User: The target is the RNA-binding protein Hfq from Lihuaxuella thermophila: MKNLQSIFLNQLRTRRTLVTIYLMNGFQFRGVIVGFDTFTLTVQITGGKQQLIYKHAISTIIPAEPVSMGQEPGEG
The starting antibody Fv, numbered sequentially along each chain, is: VH: QVQLQESGPGLVKPSETLSLTCTVSGYSITSASFWNWIRQPFGKGLEWMGYINNIGYKQFNPSLKNRVTISRDTSKNQFSLKLSSVTAADTAVYYCARQNASLRMDYWGQGTTVTVSS VL: DIQMTQSPSSLSASVGDRVTITCRASQDILRGVNWYQQKPGKAPKLLIYYAKNLQSGVPSRFSGSGSGTDYTFTISSLQPEDIATYFCQQTVSVLTTFGGGTKLEIK

This is the structural model for those sequences.
Amino acid sequence: MKNLQSIFLNQLRTRRTLVTIYLMNGFQFRGVIVGFDTFTLTVQITGGKQQLIYKHAISTIIPAEPVSMGQEPGEG
Amino acid sequence: QVQLQESGPGLVKPSETLSLTCTVSGYSITSASFWNWIRQPFGKGLEWMGYINNIGYKQFNPSLKNRVTISRDTSKNQFSLKLSSVTAADTAVYYCARQNASLRMDYWGQGTTVTVSS
Amino acid sequence: DIQMTQSPSSLSASVGDRVTITCRASQDILRGVNWYQQKPGKAPKLLIYYAKNLQSGVPSRFSGSGSGTDYTFTISSLQPEDIATYFCQQTVSVLTTFGGGTKLEIK
């Protein structure tokens, strides 16, 4: 049984959906999740740069379009 | 239903401060959204001026950042714009708009015309 | 600062025509583009969000596409009520910017 976090993040990663990531300190990032593990996300932002963000620093991840929680895209 | 309405003086003298308020109904300004000011000179395009978000974090257009202040009054469900040191170039229709958490500006006020003139 | 170059600046077309408007961003905007319709004397109205998604209540003759720096807005069959100015907007940056607009008229 897959957990909902992994399904959500993997849909965002595989579809390269633009997200807004709100941090606990009120700062925000906009970009595409390109990878994640148990503790971290890697986000590609504008200008070709990447940011590693620790999950415990994240308040909310809001995608620019809806994510299907019942579908798994073609995972590589 | 979410509604936004701009209010404030329609005429401002050069060098003074333009001050507008947006009153929001049907949605709390402390819910996840960005509360924006956008202006449009007559017959011209849209210029984003800045926002205040649901937790009070602010961002301003760099071309205006030294003259723009955006604030909010959560008890009245309002957010406000001040633009200092105005000139005739600041004559425009001013809109307030909600940008939701998915980055859509889905609700706009009807706009208020501000004329900068002696 | 991300520049949005919209073309054409004005356009005349007949009822039933396919209309195409383009926006080019100064850098990759990760499909973070919205399209708005503004009728004379009115506030802009959102039509398309995140490059291709139709806002609720918007007719299906409106569509959007594109990736990277190049984005297209299309009206498949122009109707008389589509007389308006159309704007693109990038939302990938917190410093959002609009295209210059396309004034659409019926000839």
């Amino acid at each position: 049984m897959k957990n909902l976090q992994s399904i959500f993040l993997n849909q965002l990663r595989t579809r390269r959906t633009l997200v807004t990531i709100y941090l606990m300190n009120g700062f925000q990032f906009r970009g595409v999740i390109v990878g994640f593990d148990t503790f971290t996300l890697t986000v590609q932002i504008t200008g070709g740069k990447q940011q590693l963000i620790y999950k415990h620093a994240i308040s909310t991840i809001i995608p620019a379009e809806p994510v299907s929680m019942g579908q798994e895209p073609g995972e590589g | 239903q979410v509604q936004l309405q701009e209010s404030g003086p329609g005429l401002v003298k050069p060098s003074e401060t333009l001050s507008l308020t947006c009153t929001v109904s049907g949605y709390s300004i402390t819910s996840a959204s960005f509360w924006n000011w956008i202006r449009q000179p007559f017959g011209k395009g849209l210029e984003w001026m800045g926002y205040i978000n649901n937790i009070g974090y602010k961002q301003f257009n760099p071309s205006l950042k030294n003259r723009v202040t955006i604030s909010r009054d959560t008890s009245k469900n309002q957010f406000s714009l001040k633009l200092s040191s105005v000139t005739a170039a600041d004559t425009a229709v001013y809109y307030c708009a909600r940008q939701n958490a998915s980055l859509r500006m889905d609700y706009w006020g009807q706009g208020t015309t501000v004329t900068v003139s002696s | 600062d991300i520049q949005m170059t919209q073309s054409p600046s004005s356009l005349s077309a007949s009822v039933g025509d396919r209309v195409t408007i383009t926006c080019r961003a100064s850098q990759d905007i990760l499909r973070g583009v919205n399209w708005y319709q503004q009728k004379p004397g009115k506030a802009p109205k959102l039509l398309i969000y995140y490059a291709k998604n139709l806002q609720s209540g918007v007719p299906s003759r409106f569509s959007g596409s594109g990736s990277g720096t190049d984005y297209t807005f299309t009206i498949s069959s122009l109707q008389p009520e589509d007389i308006a100015t159309y704007f693109c907007q990038q939302t990938v940056s917190v410093l959002t910017t609009f295209g210059g607009g396309t004034k659409l008229e019926i000839k």

Reply: Nothing here is measured: the structures are predicted, and each effect is judged by how a model rates the interface.

User: The first round is H:p.Asn54Phe/L:p.Tyr50Thr, with H: and L: marking the antibody's heavy and light chains. What happens?

Reply: It scores above the start and becomes the running best. In CDR-L2, L:Tyr50 reaches the backbone of the target's Arg16 and Leu18, whereas the smaller threonine hydrogen-bonds to the Ala64 backbone. H:Phe54 only grazes Hfq's Tyr22, and L:Leu30 gains packing on Gly31, Gln44 and Ile45. Either swap could be responsible.

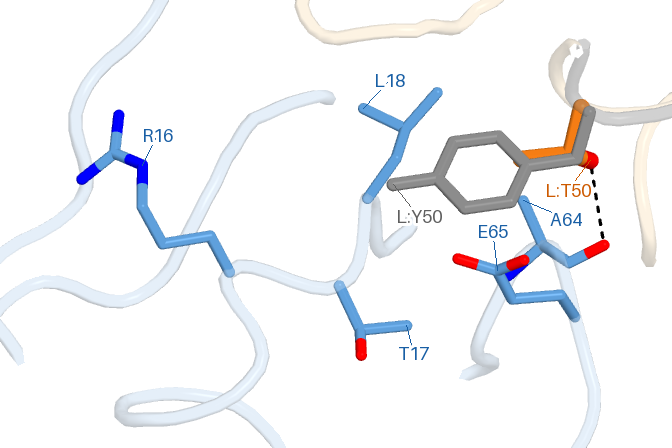
L:p.Tyr50Thr near Arg16, Leu18, Ala64 and Glu65, with the old side chain gray, the new orange and the target blue. Throughout, dashed lines are the polar contacts of just the one model drawn; the discussion ignores those that don't recur across predictions.

User: What about L:p.Arg31Asn/L:p.Gly32Ser, in CDR-L1?

Reply: It is predicted to bind far more weakly. L:Arg31 hydrogen-bonds to the backbone of Arg15 and Arg16, which the shorter asparagine apparently cannot reach. Serine, like glycine, just brushes Leu18, and the pose shifts.

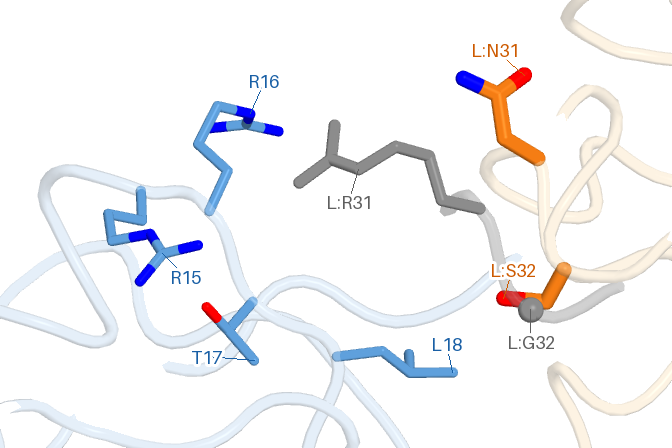
L:p.Arg31Asn/L:p.Gly32Ser beside target residues Arg15 to Leu18.

User: And H:p.Phe34Glu/L:p.Arg31Pro/L:p.Thr50Tyr/L:p.Asn53Tyr?

Reply: This scores far below the running best. H:Glu34 gains a salt bridge with Arg30, and L:Tyr53 keeps the hydrogen bond to Glu65. However, proline cannot donate L:Arg31's hydrogen bonds, and L:Tyr50 trades the Ala64 backbone bond for one to Leu18.

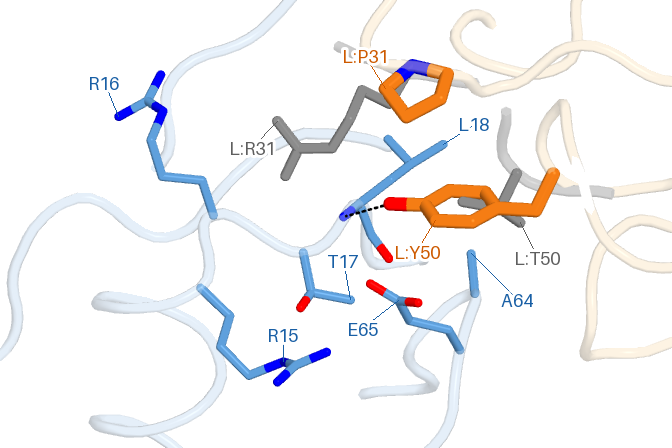
L:p.Arg31Pro/L:p.Thr50Tyr with Arg15, Arg16, Leu18, Ala64 and Glu65.

User: How does H:p.Ser102Leu/L:p.Tyr49Phe fare?

Reply: It underperforms badly in silico. In CDR-H3, leucine loses the serine's hydrogen bond to the Pro63 backbone and adds little packing. Framework residue L:Phe49 skims Ala64, where tyrosine also skims Glu65 and Pro66. Both swaps remove a hydroxyl, but such small contact changes hardly explain the drop.

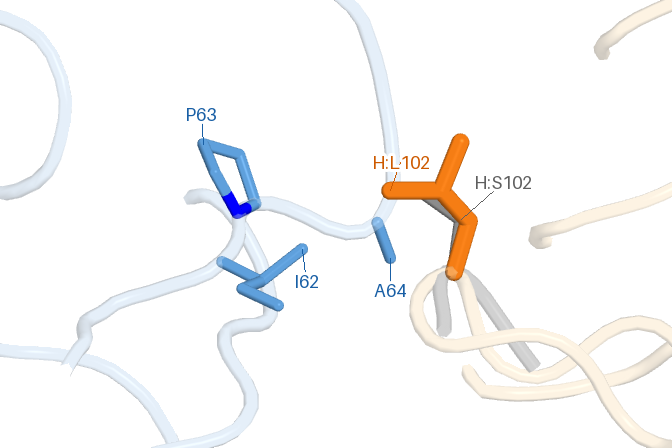
H:p.Ser102Leu next to Ile62, Pro63 and Ala64.

User: Next is H:p.Tyr57Thr/L:p.Asp28Lys.

Reply: It is expected to be a weaker binder. H:Tyr57, in CDR-H2, hydrogen-bonds to the Asn25 backbone and rests on Gly26. Threonine makes no lasting contact, probably because it is too short. L:Lys28, like the aspartate, stays peripheral near Thr46.

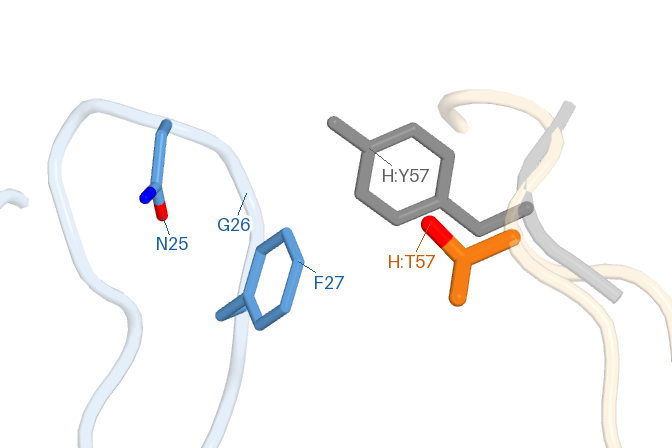
H:p.Tyr57Thr by Asn25, Gly26 and Phe27.

User: What does H:p.Leu103Ile/L:p.Leu30Ile/L:p.Asn53Phe/L:p.Val94Ile do?

Reply: It is far inferior by the score. L:Ile30 leaves the leucine's patch of Gly31, Val32, Gln44 and Ile45 for Leu18, and L:Phe53 packs on Glu65 but cannot hydrogen-bond to it. H:Ile103 adds contact with Thr20, while L:Ile94 loses Arg30. Shape and polarity seem to matter beyond hydrophobicity.

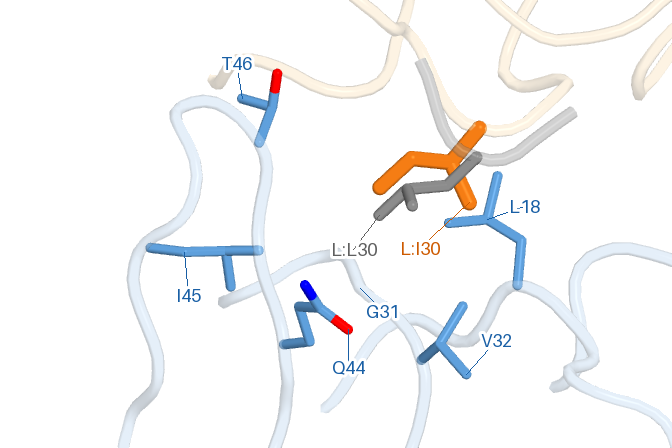
L:p.Leu30Ile among Leu18, Gly31, Val32, Gln44 and Ile45.

User: And H:p.Ser102Thr/L:p.Thr91Val?

Reply: It scores about level, so the running best stays. H:Thr102 gives up the Pro63 bond and packs on Ala64, suggesting that bond is dispensable. In CDR-L3, L:Val91 keeps the hydrogen bond to Arg30, which uses the antibody's backbone and needs no hydroxyl.

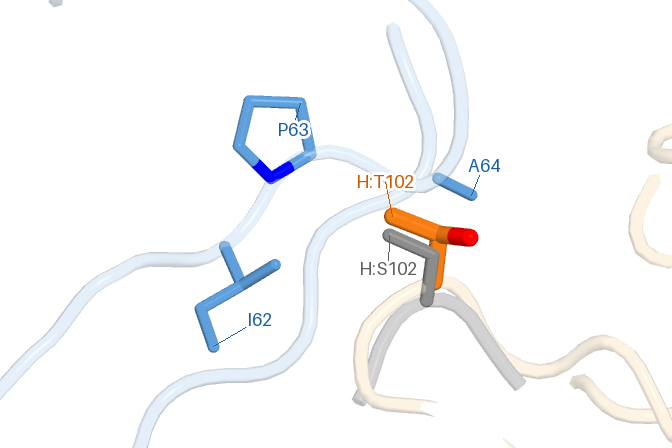
H:p.Ser102Thr alongside Ile62, Pro63 and Ala64.

User: What comes of H:p.Tyr51Ile/H:p.Leu103Asn/L:p.Asp28Ser/L:p.Arg31Asn?

Reply: It scores far below the running best, and the model finds no reliable placement, so the new contacts are unknown. The swaps remove side chains that bond to Gln28 (H:Tyr51), pack on Arg30 (H:Leu103) and hold the Arg15 and Arg16 backbone (L:Arg31), plausibly too many anchors at once.

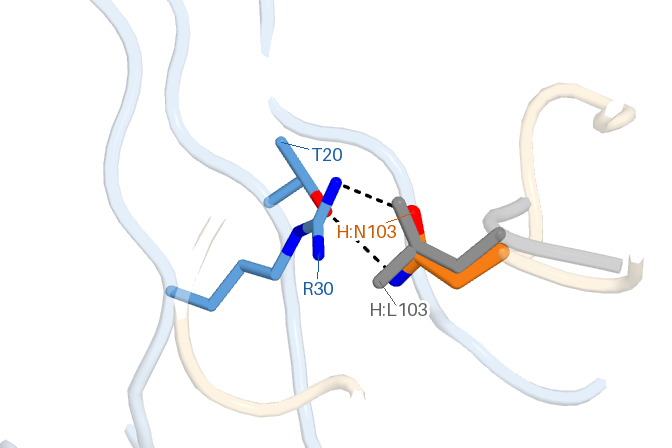
H:p.Leu103Asn with Thr20 and Arg30.

User: How about H:p.Tyr51Ser/L:p.Gly32Ser?

Reply: It is predicted to bind much more weakly. H:Ser51 has a hydroxyl but presumably lacks the reach for tyrosine's bond to Gln28. L:Ser32 again only brushes Leu18. The pose shifts, as it does in the earlier round with this serine.

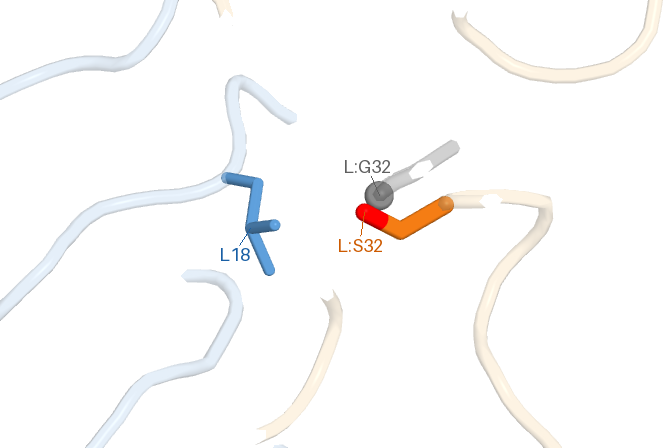
L:p.Gly32Ser near Leu18.

User: And L:p.Gly32Ser/L:p.Thr50Val?

Reply: This underperforms in silico. L:Ser32 now packs on Leu18. L:Val50 keeps threonine's packing but, lacking a hydroxyl, loses the Ala64 backbone bond, and L:Asn53's bond to Glu65 also goes. All three rounds with L:Ser32 decline, though none tests it alone.

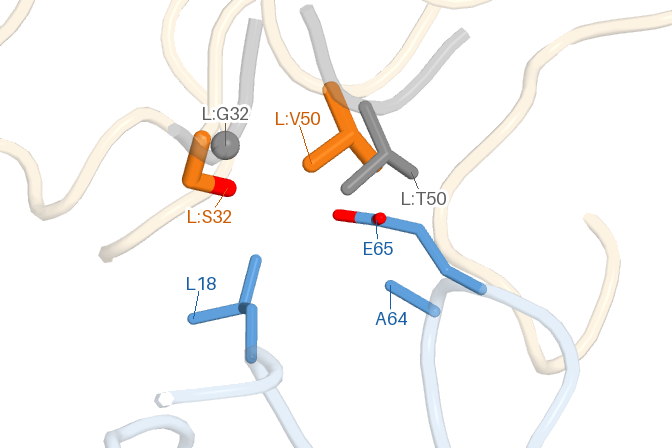
L:p.Gly32Ser/L:p.Thr50Val with Leu18, Ala64 and Glu65.

User: What about H:p.Tyr57Arg/L:p.Thr91Val?

Reply: It is superior by the score, and both swaps are carried forward. H:Arg57 keeps tyrosine's contacts with Asn25 and Gly26, so a long hydrogen-bond donor seems to suit this loop. L:Val91 retains its backbone bond to Arg30. The contacts do not explain the gain.

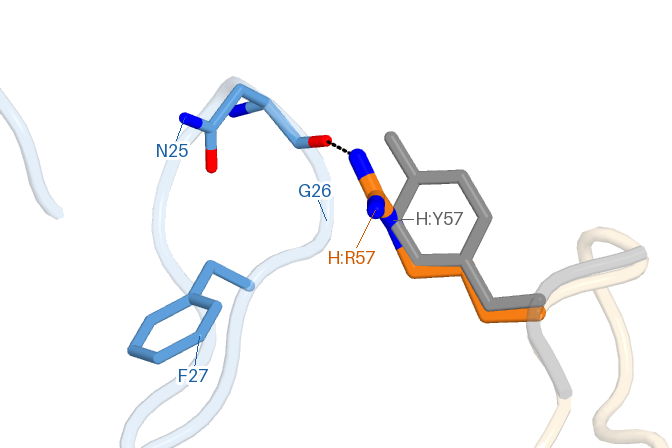
H:p.Tyr57Arg beside Asn25, Gly26 and Phe27.

User: Then H:p.Arg57Tyr/L:p.Thr50Tyr/L:p.Asn53Tyr/L:p.Val92Leu?

Reply: It is expected to be a far weaker binder. H:Tyr57 still holds Asn25, and L:Tyr53 holds Glu65. L:Tyr50 again abandons the Ala64 bond for Leu18, which L:Leu92 also contacts, and L:Gln27 loses its bond to the Gly47 backbone. The extra bulk may displace the light chain.

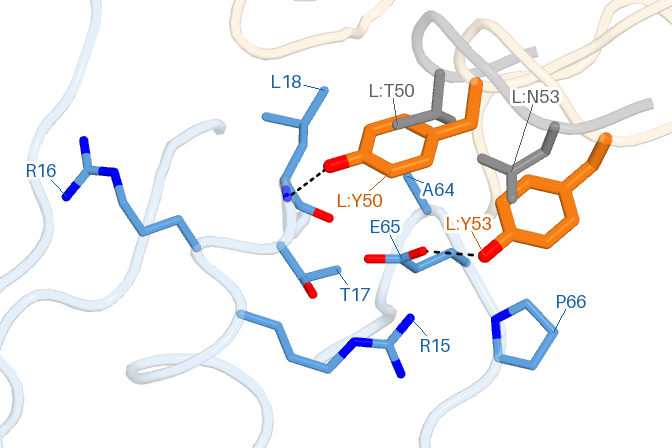
L:p.Thr50Tyr/L:p.Asn53Tyr with Leu18, Ala64, Glu65 and Pro66.

User: What happens with H:p.Phe34Tyr/L:p.Leu30Tyr/L:p.Asn53Tyr/L:p.Val92Ala?

Reply: It outperforms the running best in silico and replaces it. In CDR-H1, H:Tyr34's added hydroxyl brings hydrogen bonds to Tyr22, Gln28 and Arg30. L:Tyr30 spans Leu18, Val32 and Thr46, while the smaller L:Ala92 gains a bond from its backbone to Thr46, perhaps by sitting closer. L:Tyr53 keeps the Glu65 bond and adds packing on Glu65 and Pro66. The credit cannot be divided.

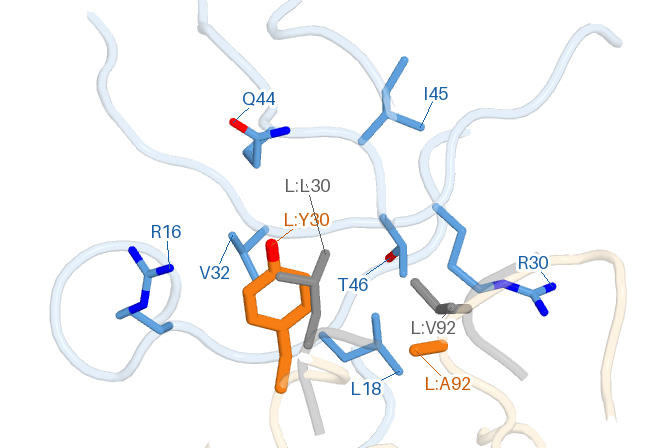
L:p.Leu30Tyr/L:p.Val92Ala among Leu18, Val32 and Thr46.

User: And H:p.Tyr34Phe/H:p.Tyr51Arg/H:p.Ser102Arg/L:p.Thr50Glu?

Reply: It is far inferior by the score. H:Phe34 loses the hydroxyl's bonds, and H:Arg102 only skims Pro63 to Pro66. H:Arg51 sits near Arg30 and L:Glu50 near Glu65, each exchanging a hydrogen bond for likely charge repulsion.

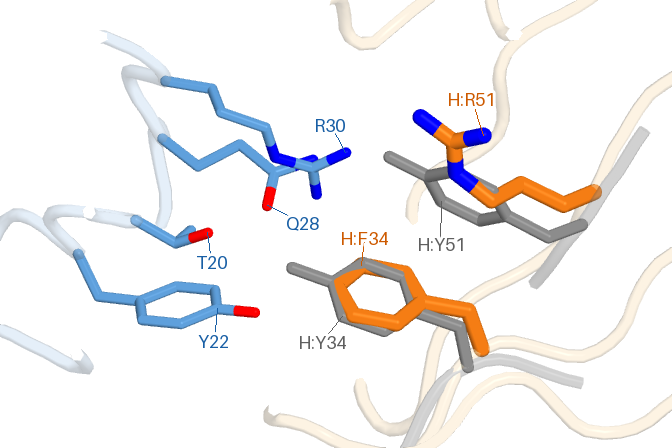
H:p.Tyr34Phe/H:p.Tyr51Arg facing Tyr22, Gln28 and Arg30.

User: How does H:p.Tyr34Gln/H:p.Leu103Tyr do?

Reply: It scores about the same, and the running best stands. H:Gln34 bonds only to Gln28, while H:Tyr103 adds hydrogen bonds to Thr20 and the Ile62 backbone and packs more widely. Losses and gains may cancel.

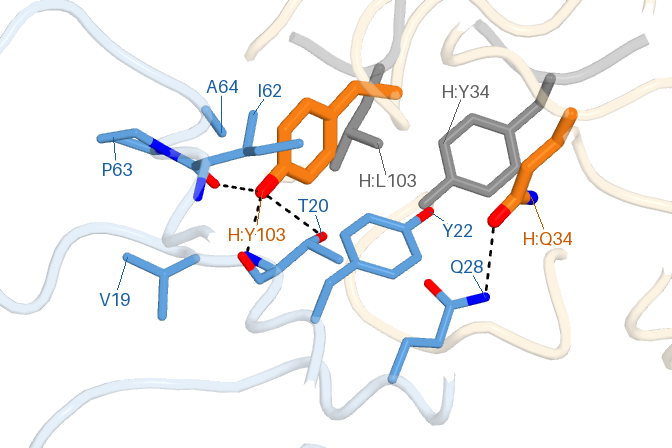
H:p.Tyr34Gln/H:p.Leu103Tyr with Thr20, Tyr22, Gln28 and Ile62.

User: Which design is best overall?

Reply: The one from round thirteen, which also carries the swaps from rounds one and eleven and is predicted to bind far more tightly than the start: VH: QVQLQESGPGLVKPSETLSLTCTVSGYSITSASYWNWIRQPFGKGLEWMGYINFIGRKQFNPSLKNRVTISRDTSKNQFSLKLSSVTAADTAVYYCARQNASLRMDYWGQGTTVTVSS VL: DIQMTQSPSSLSASVGDRVTITCRASQDIYRGVNWYQQKPGKAPKLLIYTAKYLQSGVPSRFSGSGSGTDYTFTISSLQPEDIATYFCQQVASVLTTFGGGTKLEIK

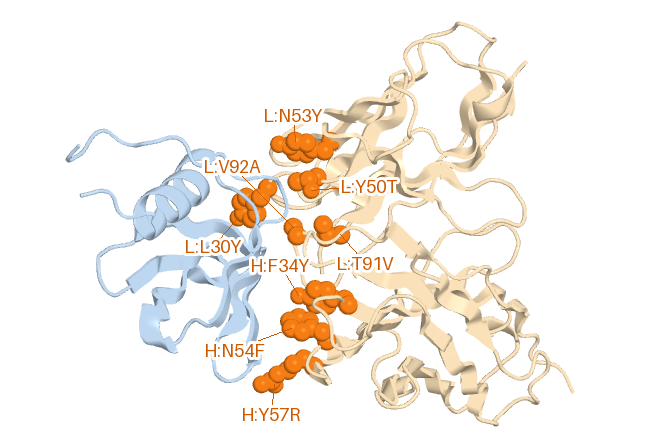
The final complex, with the target pale blue, the binder pale orange and side chains differing from the start as orange spheres.

User: What does this target want from a binder?

Reply: With the caveat that no swap is tested alone, the predictions favor hydrogen bonds to Hfq's exposed backbone: from long donors at L:Arg31 (to Arg15 and Arg16) and H:Arg57 (to Asn25 and Gly26), and from the small L:Thr50 (to Ala64).

On the strands, they favor hydroxyl-bearing rings, with H:Tyr34 and H:Tyr51 meeting Gln28, while H:Leu103 packs on Arg30 and the CDR-L3 backbone bonds to it. L:Tyr30 and the small L:Ala92 cover Leu18 and Thr46, and a donor at L:53 serves Glu65.

They disfavor replacing L:Arg31, H:Tyr51 or L:Gly32, shortening H:57, putting tyrosine at L:50, and placing like charges beside Arg30 or Glu65.